# Binder design against a Nudix hydrolase domain: which side chains suit which spot?

The target is a Nudix hydrolase domain-containing protein; the sequence shown may be one domain of it.

Target sequence: MQERVRAVLLTPNDTLLLIKRIRPGIDPYWVIVGGKIETTDASPEDALRREVREEIAGEAEILHLLHTIETDDERQMFYLARIEKWNFADRTGPEFSQEGRGEYLLEEIPLTGTALDAVNLLPKEFATVLREAVERGEVLTVR

Starting binder, the first running best: MSEAEVKRRIAEAMRRIQRGEDINAVVAELKSNPAVAAAFRERPDWGSLSRFLRRAFREEGVEGVSEDDFNDFLLLAMQ

The two are predicted to dock like this:
């Protein structure tokens, strides 16, 4: 069973932090900060904090698990978390060390259904879940 | 062409990408095979195609597929 964690990051600006991927010949898409749980991680929560530090040099304040996508041999866990500060220029994750992989942009997206409709967020199953949760007022920047 | 052969071709395409070949060119070549193109058309939604690709990689022993490579492959397969 391969396990992955995803940090649905809420900012002080009432926005979501997403990574936009731009590649030649491929339509832009957006992904949620995260990655594989490694054997050296003490917990899914520790893996989540590590991934946020690696990808955007930030510290995640984990609120709770939002959703789990489970397939034949993979589980993805999506956590709602707050983030106060980040720095995309200081990222250290393995995928950011390879030249020629296209462009990554960190984008703040308004916490609204309309803003979510405007981006191709992957995986699509979670994009639907998140869209509905935002519309129901179940995703809050408690500030 | 059998589904097993389609999966082997899909897996080899990902291995070429992992070795550094251009993903646009590799997927375009892969899709030029009528059986592969048909397998992709049979799965026009993201969920079903995603599951098929992951199954192909697992069954053929493709290790270490990055999420970026997977998402890029999936998008190109759907185009």
């Amino acid at each position: 069973m391969q396990e992955r964690v995803r940090a649905v990051l809420l900012t002080p600006n009432d926005t979501l932090l997403l990574i936009k991927r731009i590649r030649p010949g491929i339509d832009p898409y957006w992904v949620i900060v995260g990655g594989k749980i490694e054997t050296t991680d003490a917990s899914p929560e520790d893996a989540l904090r590590r991934e946020v530090r690696e990808e955007i040099a930030g510290e995640a304040e984990i609120l709770h698990l939002l959703h789990t996508i489970e397939t034949d041999d993979e589980r993805q866990m999506f956590y709602l978390a707050r983030i106060e500060k980040w720095n995309f220029a200081d990222r250290t994750g393995p995928e950011f060390s390879q030249e020629g992989r296209g462009e990554y942009l960190l984008e703040e997206i308004p916490l609204t259904g309309t803003a979510l409709d405007a981006v191709n967020l992957l995986p699509k199953e979670f994009a639907t879940v998140l869209r509905e949760a935002v519309e129901r007022g179940e995703v809050l920047t408690v500030r | 062409m059998s589904e097993a052969e389609v999966k082997r071709r899909i897996a080899e395409a990902m291995r070429r990408i992992q070795r550094g070949e251009d993903i646009n060119a590799v997927v375009a070549e892969l899709k030029s095979n009528p059986a592969v193109a048909a397998a992709f058309r049979e799965r026009p939604d993201w969920g079903s195609l995603s599951r098929f690709l992951r199954r192909a990689f697992r069954e053929e022993g493709v290790e270490g597929v990055s999420e970026d490579d997977f998402n890029d492959f999936l998008l190109l397969a759907m185009q």

Both the structures and the binding outcomes below are computed from models of the target and binder together; nothing here is measured.

## 1. E to L at position 67

Binder residue E67 sits in helix 5 and forms a salt bridge with the target's R6, on a strand. What happens when this acid becomes a greasy leucine of similar size?

Result: The mutation is expected to hurt binding, and the running best stays as it is. The model no longer settles on a clear placement for the binder, so there are no new contacts to read. A likely reason is that leucine cannot make a polar or charged contact with R6.

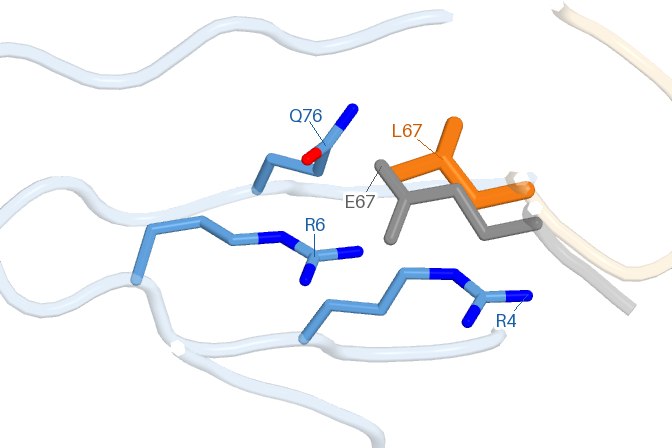
Close-up of E67L, with the old side chain in gray, the new one in orange and target residues R4, R6 and Q76 in blue. These views use one predicted model apiece and draw its polar contacts as dashes; the text counts only contacts that most of the models share.

## 2. L to F at position 75

Near the end of helix 5, the binder's L75 rests against the target's I26, in a loop, and Y29, on a strand. Phenylalanine is also nonpolar, but larger and aromatic. Does the extra bulk help here?

Result: This step is predicted to diminish binding strongly, so it is not carried forward. Again the model gives no dependable placement. Since both residues are nonpolar, size is the likelier problem: the ring may be too big for the space leucine fills.

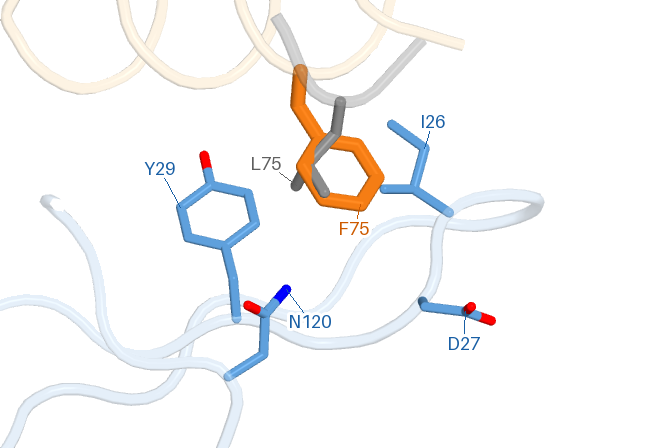
Close-up of L75F, with target residues I26, D27, Y29 and N120.

## 3. D to E at position 69

Binder residue D69, in helix 5, makes only a marginal contact with the target's R101, which lies in a loop. Glutamate keeps the negative charge and adds length. Can it reach R101 better?

Result: The mutation is predicted to be harmless, neither gaining nor losing much, and the running best is unchanged. E69 makes no lasting contact with the target, while the binder's Q79 gains a hydrogen bond to the backbone of the target's D27. Probably little changes because the original contact was so slight.

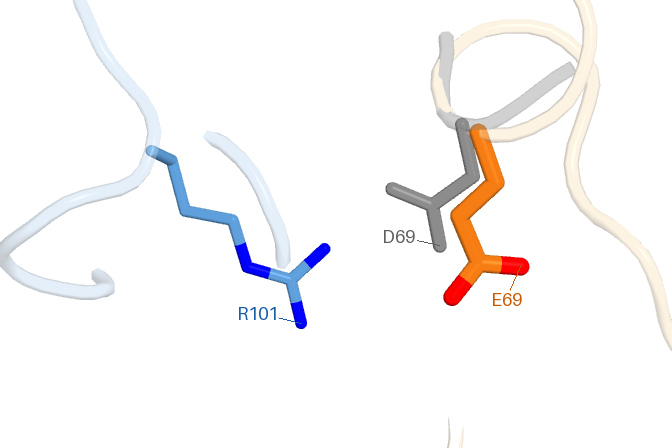
Close-up of D69E, with target residue R101.

## 4. D to R at position 68

The binder's D68, in helix 5, is busy: it lies against the target's R21 and Y104, both on strands, with a salt bridge to R21 and a hydrogen bond to Y104. What if its charge is reversed?

Result: Predicted affinity is about the same, and D68 remains in the running best. R68 still lies against R21 and Y104, but now brings like charge close to R21 and R101. Elsewhere, the binder's D72 loses its contacts with the target's R23, while D22 and N24 gain polar contacts with that residue and Q79 gains a hydrogen bond to the backbone of G25. These gains may offset the losses, though the contacts alone cannot settle that.

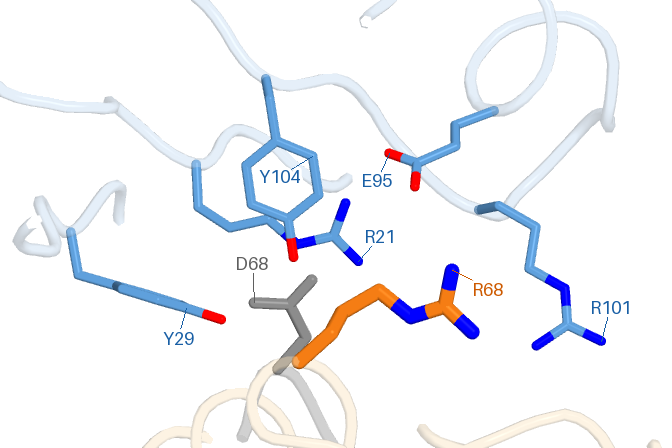
Close-up of D68R, with target residues R21, Y29, E95, R101 and Y104.

## 5. Q to E at position 79

Q79 is the binder's last residue, in a loop after helix 5, and it only grazes the target's G25 and D27. Does a negative charge matter at this end of the chain?

Result: The mutation is predicted to be harmless, with no real gain, so Q79 stays. E79 keeps just a slight contact with G25. With so little contact before or after, there is probably little to win or lose.

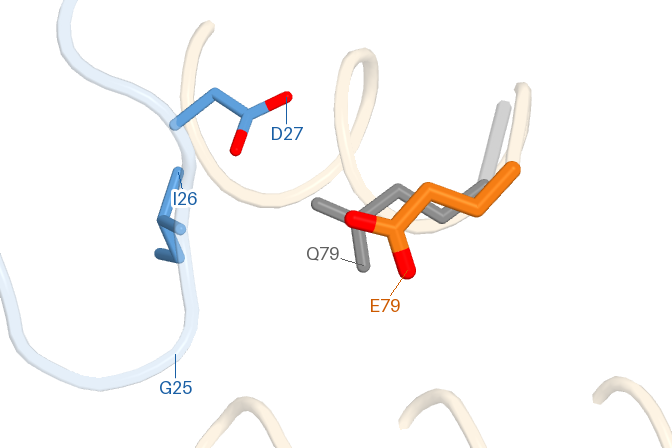
Close-up of Q79E, with target residues G25, I26 and D27.

## 6. L to R at position 76

The binder's L76, in the last turns of helix 5, sits against the target's I26. Arginine is long and positively charged. Will it tolerate this nonpolar neighbor?

Result: The step is expected to hurt, and L76 is kept. The model finds no trustworthy placement for the changed binder. The probable cause is putting a charge where a nonpolar side chain had met I26.

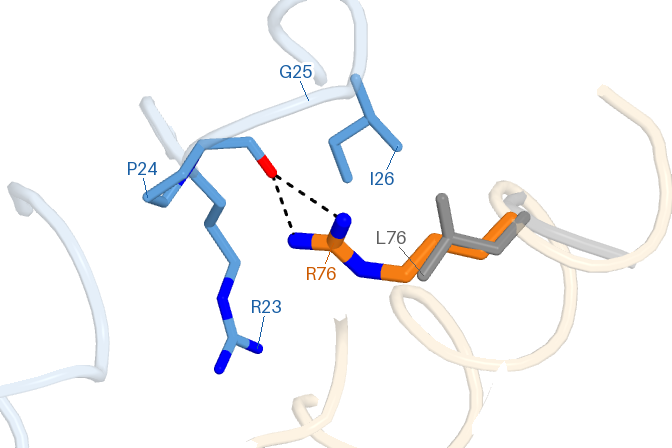
Close-up of L76R, with target residues R23, P24, G25 and I26.

## 7. L to V at position 76

The same leucine, touching the same I26, now becomes valine: still nonpolar, but smaller. Is the nonpolar character enough?

Result: Predicted affinity hardly moves, so the running best stays. V76 keeps the contact with I26. Two contacts elsewhere disappear: the binder's N24 loses its hydrogen bond to the backbone of the target's P24, and R58 loses its salt bridge with D72 of the target. The retained nonpolar contact is a plausible reason for the small effect.

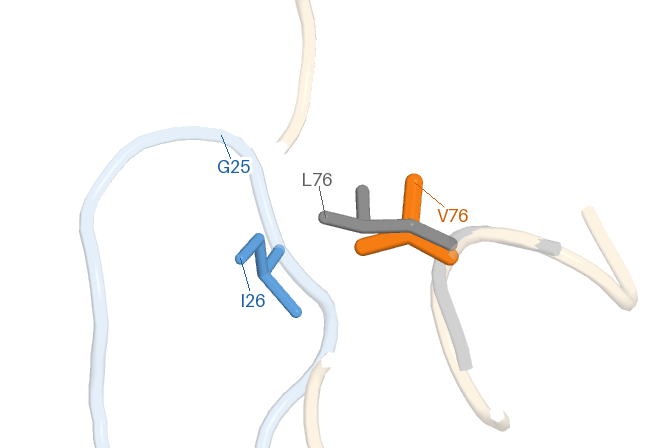
Close-up of L76V, with target residues G25 and I26.

## 8. I to M at position 23

Binder residue I23, in helix 2, has a glancing contact with the target's R23 and I26. Methionine is nonpolar too, but longer and more flexible. Does it find more to hold?

Result: The mutation is predicted to be harmless, and it is not carried forward. M23 makes no lasting contact with the target, and the binder's D68 loses its salt bridge with R21. The small role of I23 may explain why its own loss costs little; why the lost salt bridge does not show in the outcome is unclear.

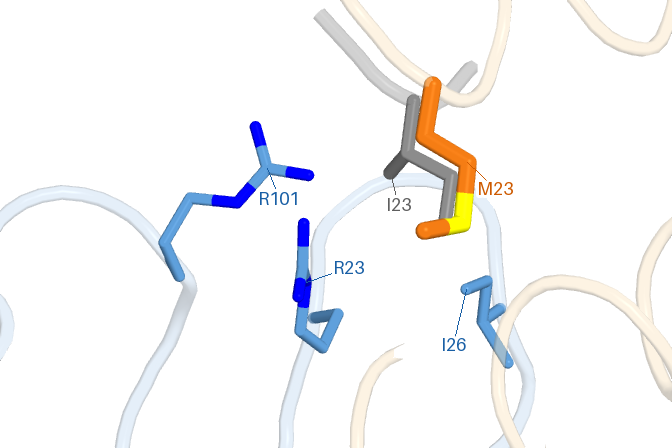
Close-up of I23M, with target residues R23, I26 and R101.

## 9. V to L at position 65

V65 lies in the loop just before the binder's helix 5 and has no lasting contact with the target. Can a slightly larger nonpolar residue there matter at all?

Result: Predicted affinity stays level, and so does the running best. L65 does not touch the target either. Nearby, the binder's E67 comes to rest against the target's R4, while R58 loses its salt bridge with D72. A position away from the target would be expected to have little direct effect.

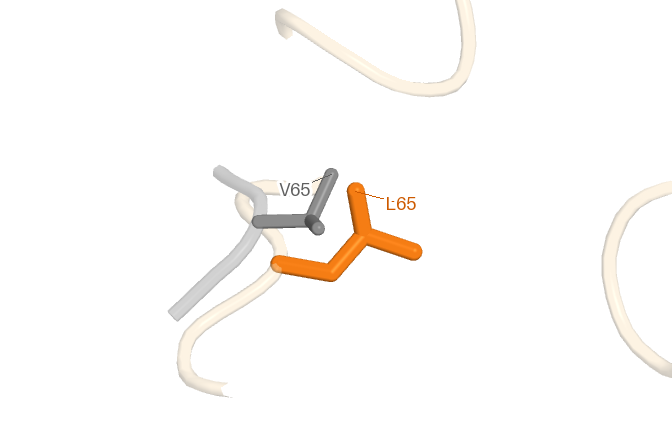
Close-up of V65L, where no target residue is close enough to be drawn.

## 10. L to E at position 75

Back to the binder's L75, which touches the target's I26 and Y29. This time the replacement is an acid rather than a ring. How does a charge fare here?

Result: The mutation is expected to hurt binding, and L75 stays. No reliable placement emerges from the model. Glutamate likely suits this spot poorly because its charge would have to sit beside nonpolar I26.

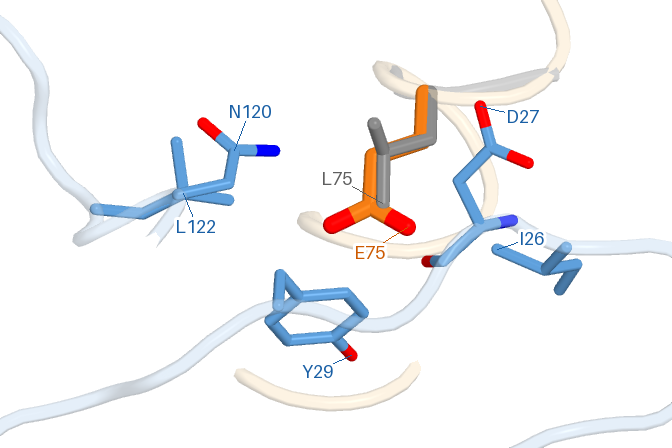
Close-up of L75E, laid onto the earlier design's pose, with target residues I26, D27, Y29, N120 and L122.

## 11. L to Q at position 76

Binder residue L76 meets the target's I26. Glutamine is polar but carries no charge. Is losing the nonpolar surface enough to matter without a charge?

Result: It seems so: this step is predicted to be harmful, and the running best is kept. The binder's placement becomes uncertain in the model. Polarity is the likely fault, since a polar side chain is a poor partner for isoleucine.

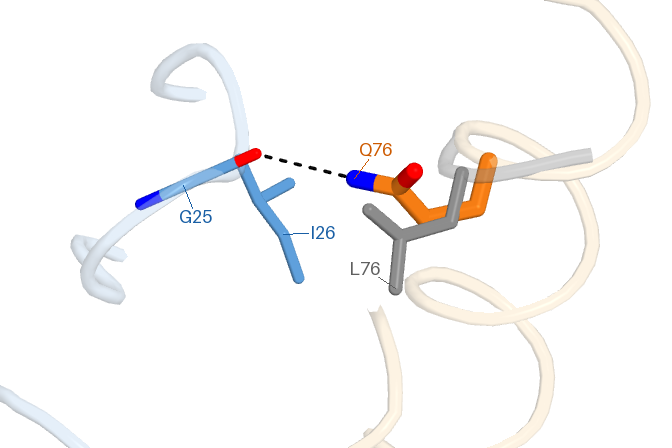
Close-up of L76Q, with target residues G25 and I26.

## 12. D to Y at position 68

The binder's D68 still has its salt bridge with the target's R21, its hydrogen bond to Y104, and its contact with both side chains. Tyrosine gives up the charge for a large aromatic ring. Is that a good trade?

Result: The mutation is predicted to boost binding greatly, and it becomes the running best. Y68 lies against R21, V31, E95 and Y104 of the target, and its backbone hydrogen-bonds to Y29. The binder's E67 also gains contact with V31, and Q79 gains a hydrogen bond to the backbone of G25, while R58 loses its salt bridge with D72. The likely advantage is the broad aromatic surface, which covers more of the target than aspartate can.

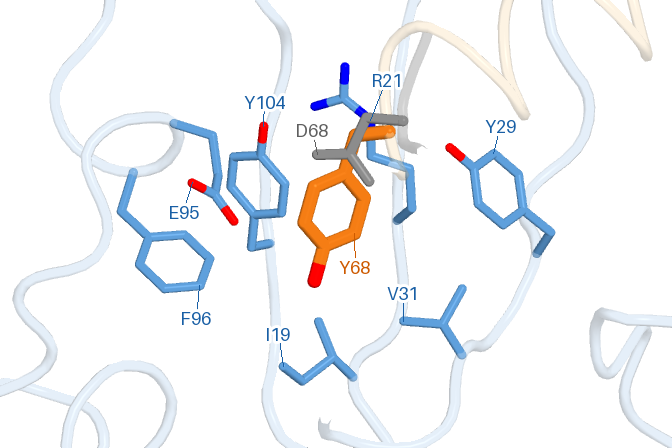
Close-up of D68Y, with target residues I19, R21, Y29, V31, E95, F96 and Y104.

## 13. D to L at position 69

In the running best, which now carries Y68, the binder's D69 forms a salt bridge with the target's R101. What does a nonpolar leucine do in its place?

Result: This step is predicted to diminish binding severely, so D69 stays. The model cannot place the binder clearly. Loss of the negative charge facing R101 is a reasonable explanation, though the size of the drop is more than one lost contact clearly accounts for.

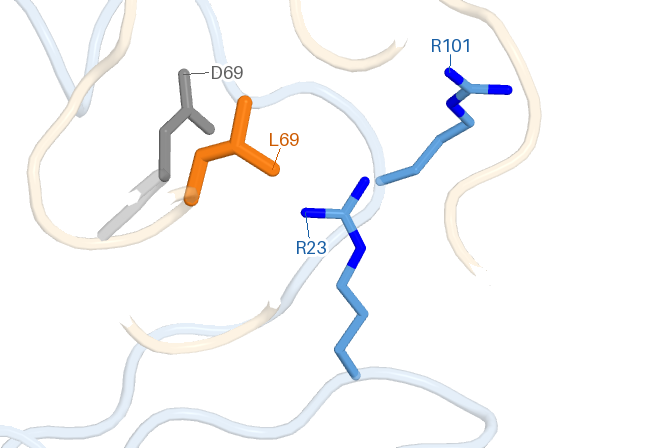
Close-up of D69L, with target residues R23 and R101.

## 14. Y to L at position 68

The binder's Y68 touches the target's R21, V31, E95 and Y104, with a backbone hydrogen bond to Y29. Leucine is nonpolar as well, but smaller and without a ring. Will any nonpolar residue do?

Result: Predicted affinity is far lower, and Y68 is retained. The model loses its clear view of how the binder sits. Leucine probably offers too little surface to replace the aromatic ring.

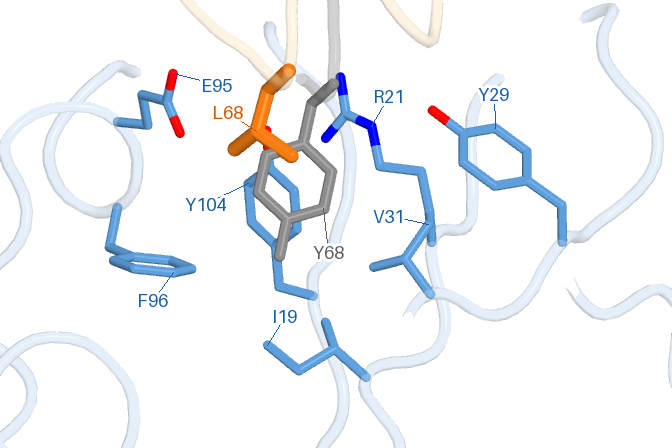
Close-up of Y68L, with target residues I19, R21, Y29, V31, E95, F96 and Y104.

## 15. E to G at position 67

The binder's E67 now holds a salt bridge with the target's R6 and also touches V31. Glycine removes the side chain altogether. How much does the design rely on it?

Result: The mutation is expected to hurt, and the running best does not change. G67 has no lasting contact with the target. With no side chain, it cannot replace either the polar contact with R6 or the contact with V31.

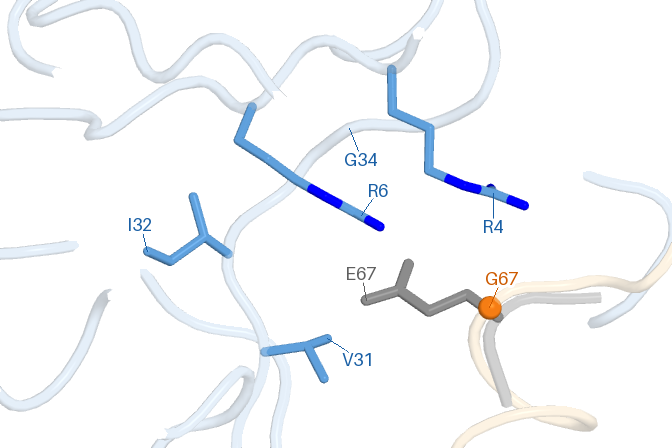
Close-up of E67G, with target residues R4, R6, V31, I32 and G34.

## 16. I to V at position 23

In the running best, the binder's I23 rests against the target's R23. Valine is the same kind of side chain, slightly shorter. Does the trim register?

Result: The step is predicted to be harmless, with no clear gain, so I23 remains. V23 keeps the contact with the target's R23, as might be expected from such a similar side chain.

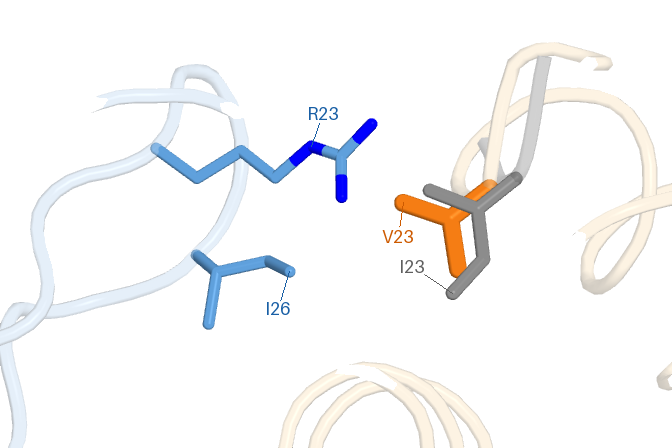
Close-up of I23V, with target residues R23 and I26.

## 17. W to K at position 46

The binder's W46, in helix 4, lies across the target's L122, P123 and K124, where a loop meets a helix. Lysine is long enough to reach out, but charged and without a ring. Can it hold this patch?

Result: The mutation is predicted to be very harmful, and W46 stays. K46 gains a hydrogen bond to the target's N120 and still touches L122, but the contacts with P123 and K124 are gone. The likely loss is tryptophan's broad aromatic surface, which one new hydrogen bond does not make up for.

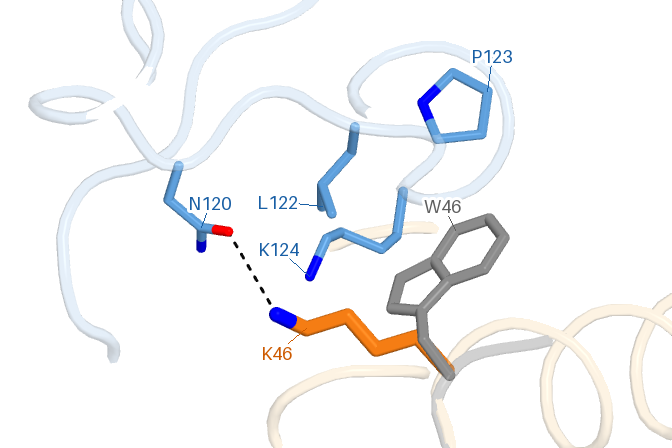
Close-up of W46K, with target residues N120, L122, P123 and K124.

## 18. E to T at position 67

Once more to the binder's E67, with its salt bridge to the target's R6 and its contact with V31. Threonine is smaller and uncharged, yet still polar. Is that enough?

Result: The mutation is predicted to be helpful, and it becomes the new running best. T67 hydrogen-bonds to R6 and keeps the contact with V31. Elsewhere, the binder's R54 now lies against the target's E74, and R55 against D73. Threonine's mix of polar and nonpolar character may suit this pair of neighbors, but the contacts do not fully show why it should beat the salt bridge.

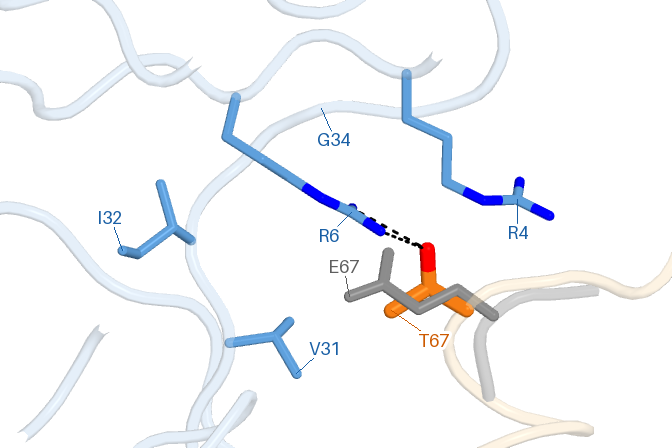
Close-up of E67T, with target residues R4, R6, V31, I32 and G34.

## The overall best, and what this target wants

The overall best carries two mutations, D to Y at position 68 and E to T at position 67, and its predicted affinity is far higher than the starting design's.

Final binder sequence: MSEAEVKRRIAEAMRRIQRGEDINAVVAELKSNPAVAAAFRERPDWGSLSRFLRRAFREEGVEGVSTYDFNDFLLLAMQ

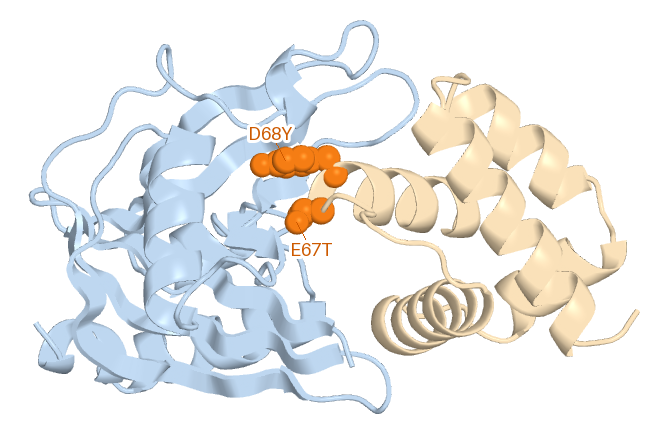
The whole final complex, with the target in pale blue, the binder in pale orange, and the side chains that differ from the start as orange spheres.

The predictions favor a binder whose helix 5 carries much of the interface. At position 68 they favor a large aromatic side chain against the target's R21, V31, E95 and Y104: tyrosine is well ahead, aspartate and arginine are about level with each other, and leucine fails in tyrosine's place. At position 67 they favor a small polar residue that can meet R6 and V31; glutamate is workable, while leucine and glycine are not.

Around the target's I26, the predictions favor nonpolar side chains of modest size. Position 75 wants leucine over phenylalanine or glutamate. Position 76 accepts leucine or valine, but not arginine or glutamine.

At position 69, an acid looks like the safe choice near R101. Glutamate does no harm in the starting design, but it is untested beside Y68, where leucine is predicted to be very costly. In helix 4, position 46 favors tryptophan over lysine against L122, P123 and K124; other aromatics are untried.

Positions 23, 65 and 79 tolerate the similar residues tried there, so they offer little leverage so far. The final model also pairs the binder's D72 with the target's R21 and R23, and its R54, R55 and R58 with the target's acids E74, D72 and D73. Those binder residues were never varied, so keeping them is prudent rather than proven. What to avoid, on these predictions, is charge or polarity against I26, excess bulk at position 75, and the loss of the aromatic side chains at positions 46 and 68.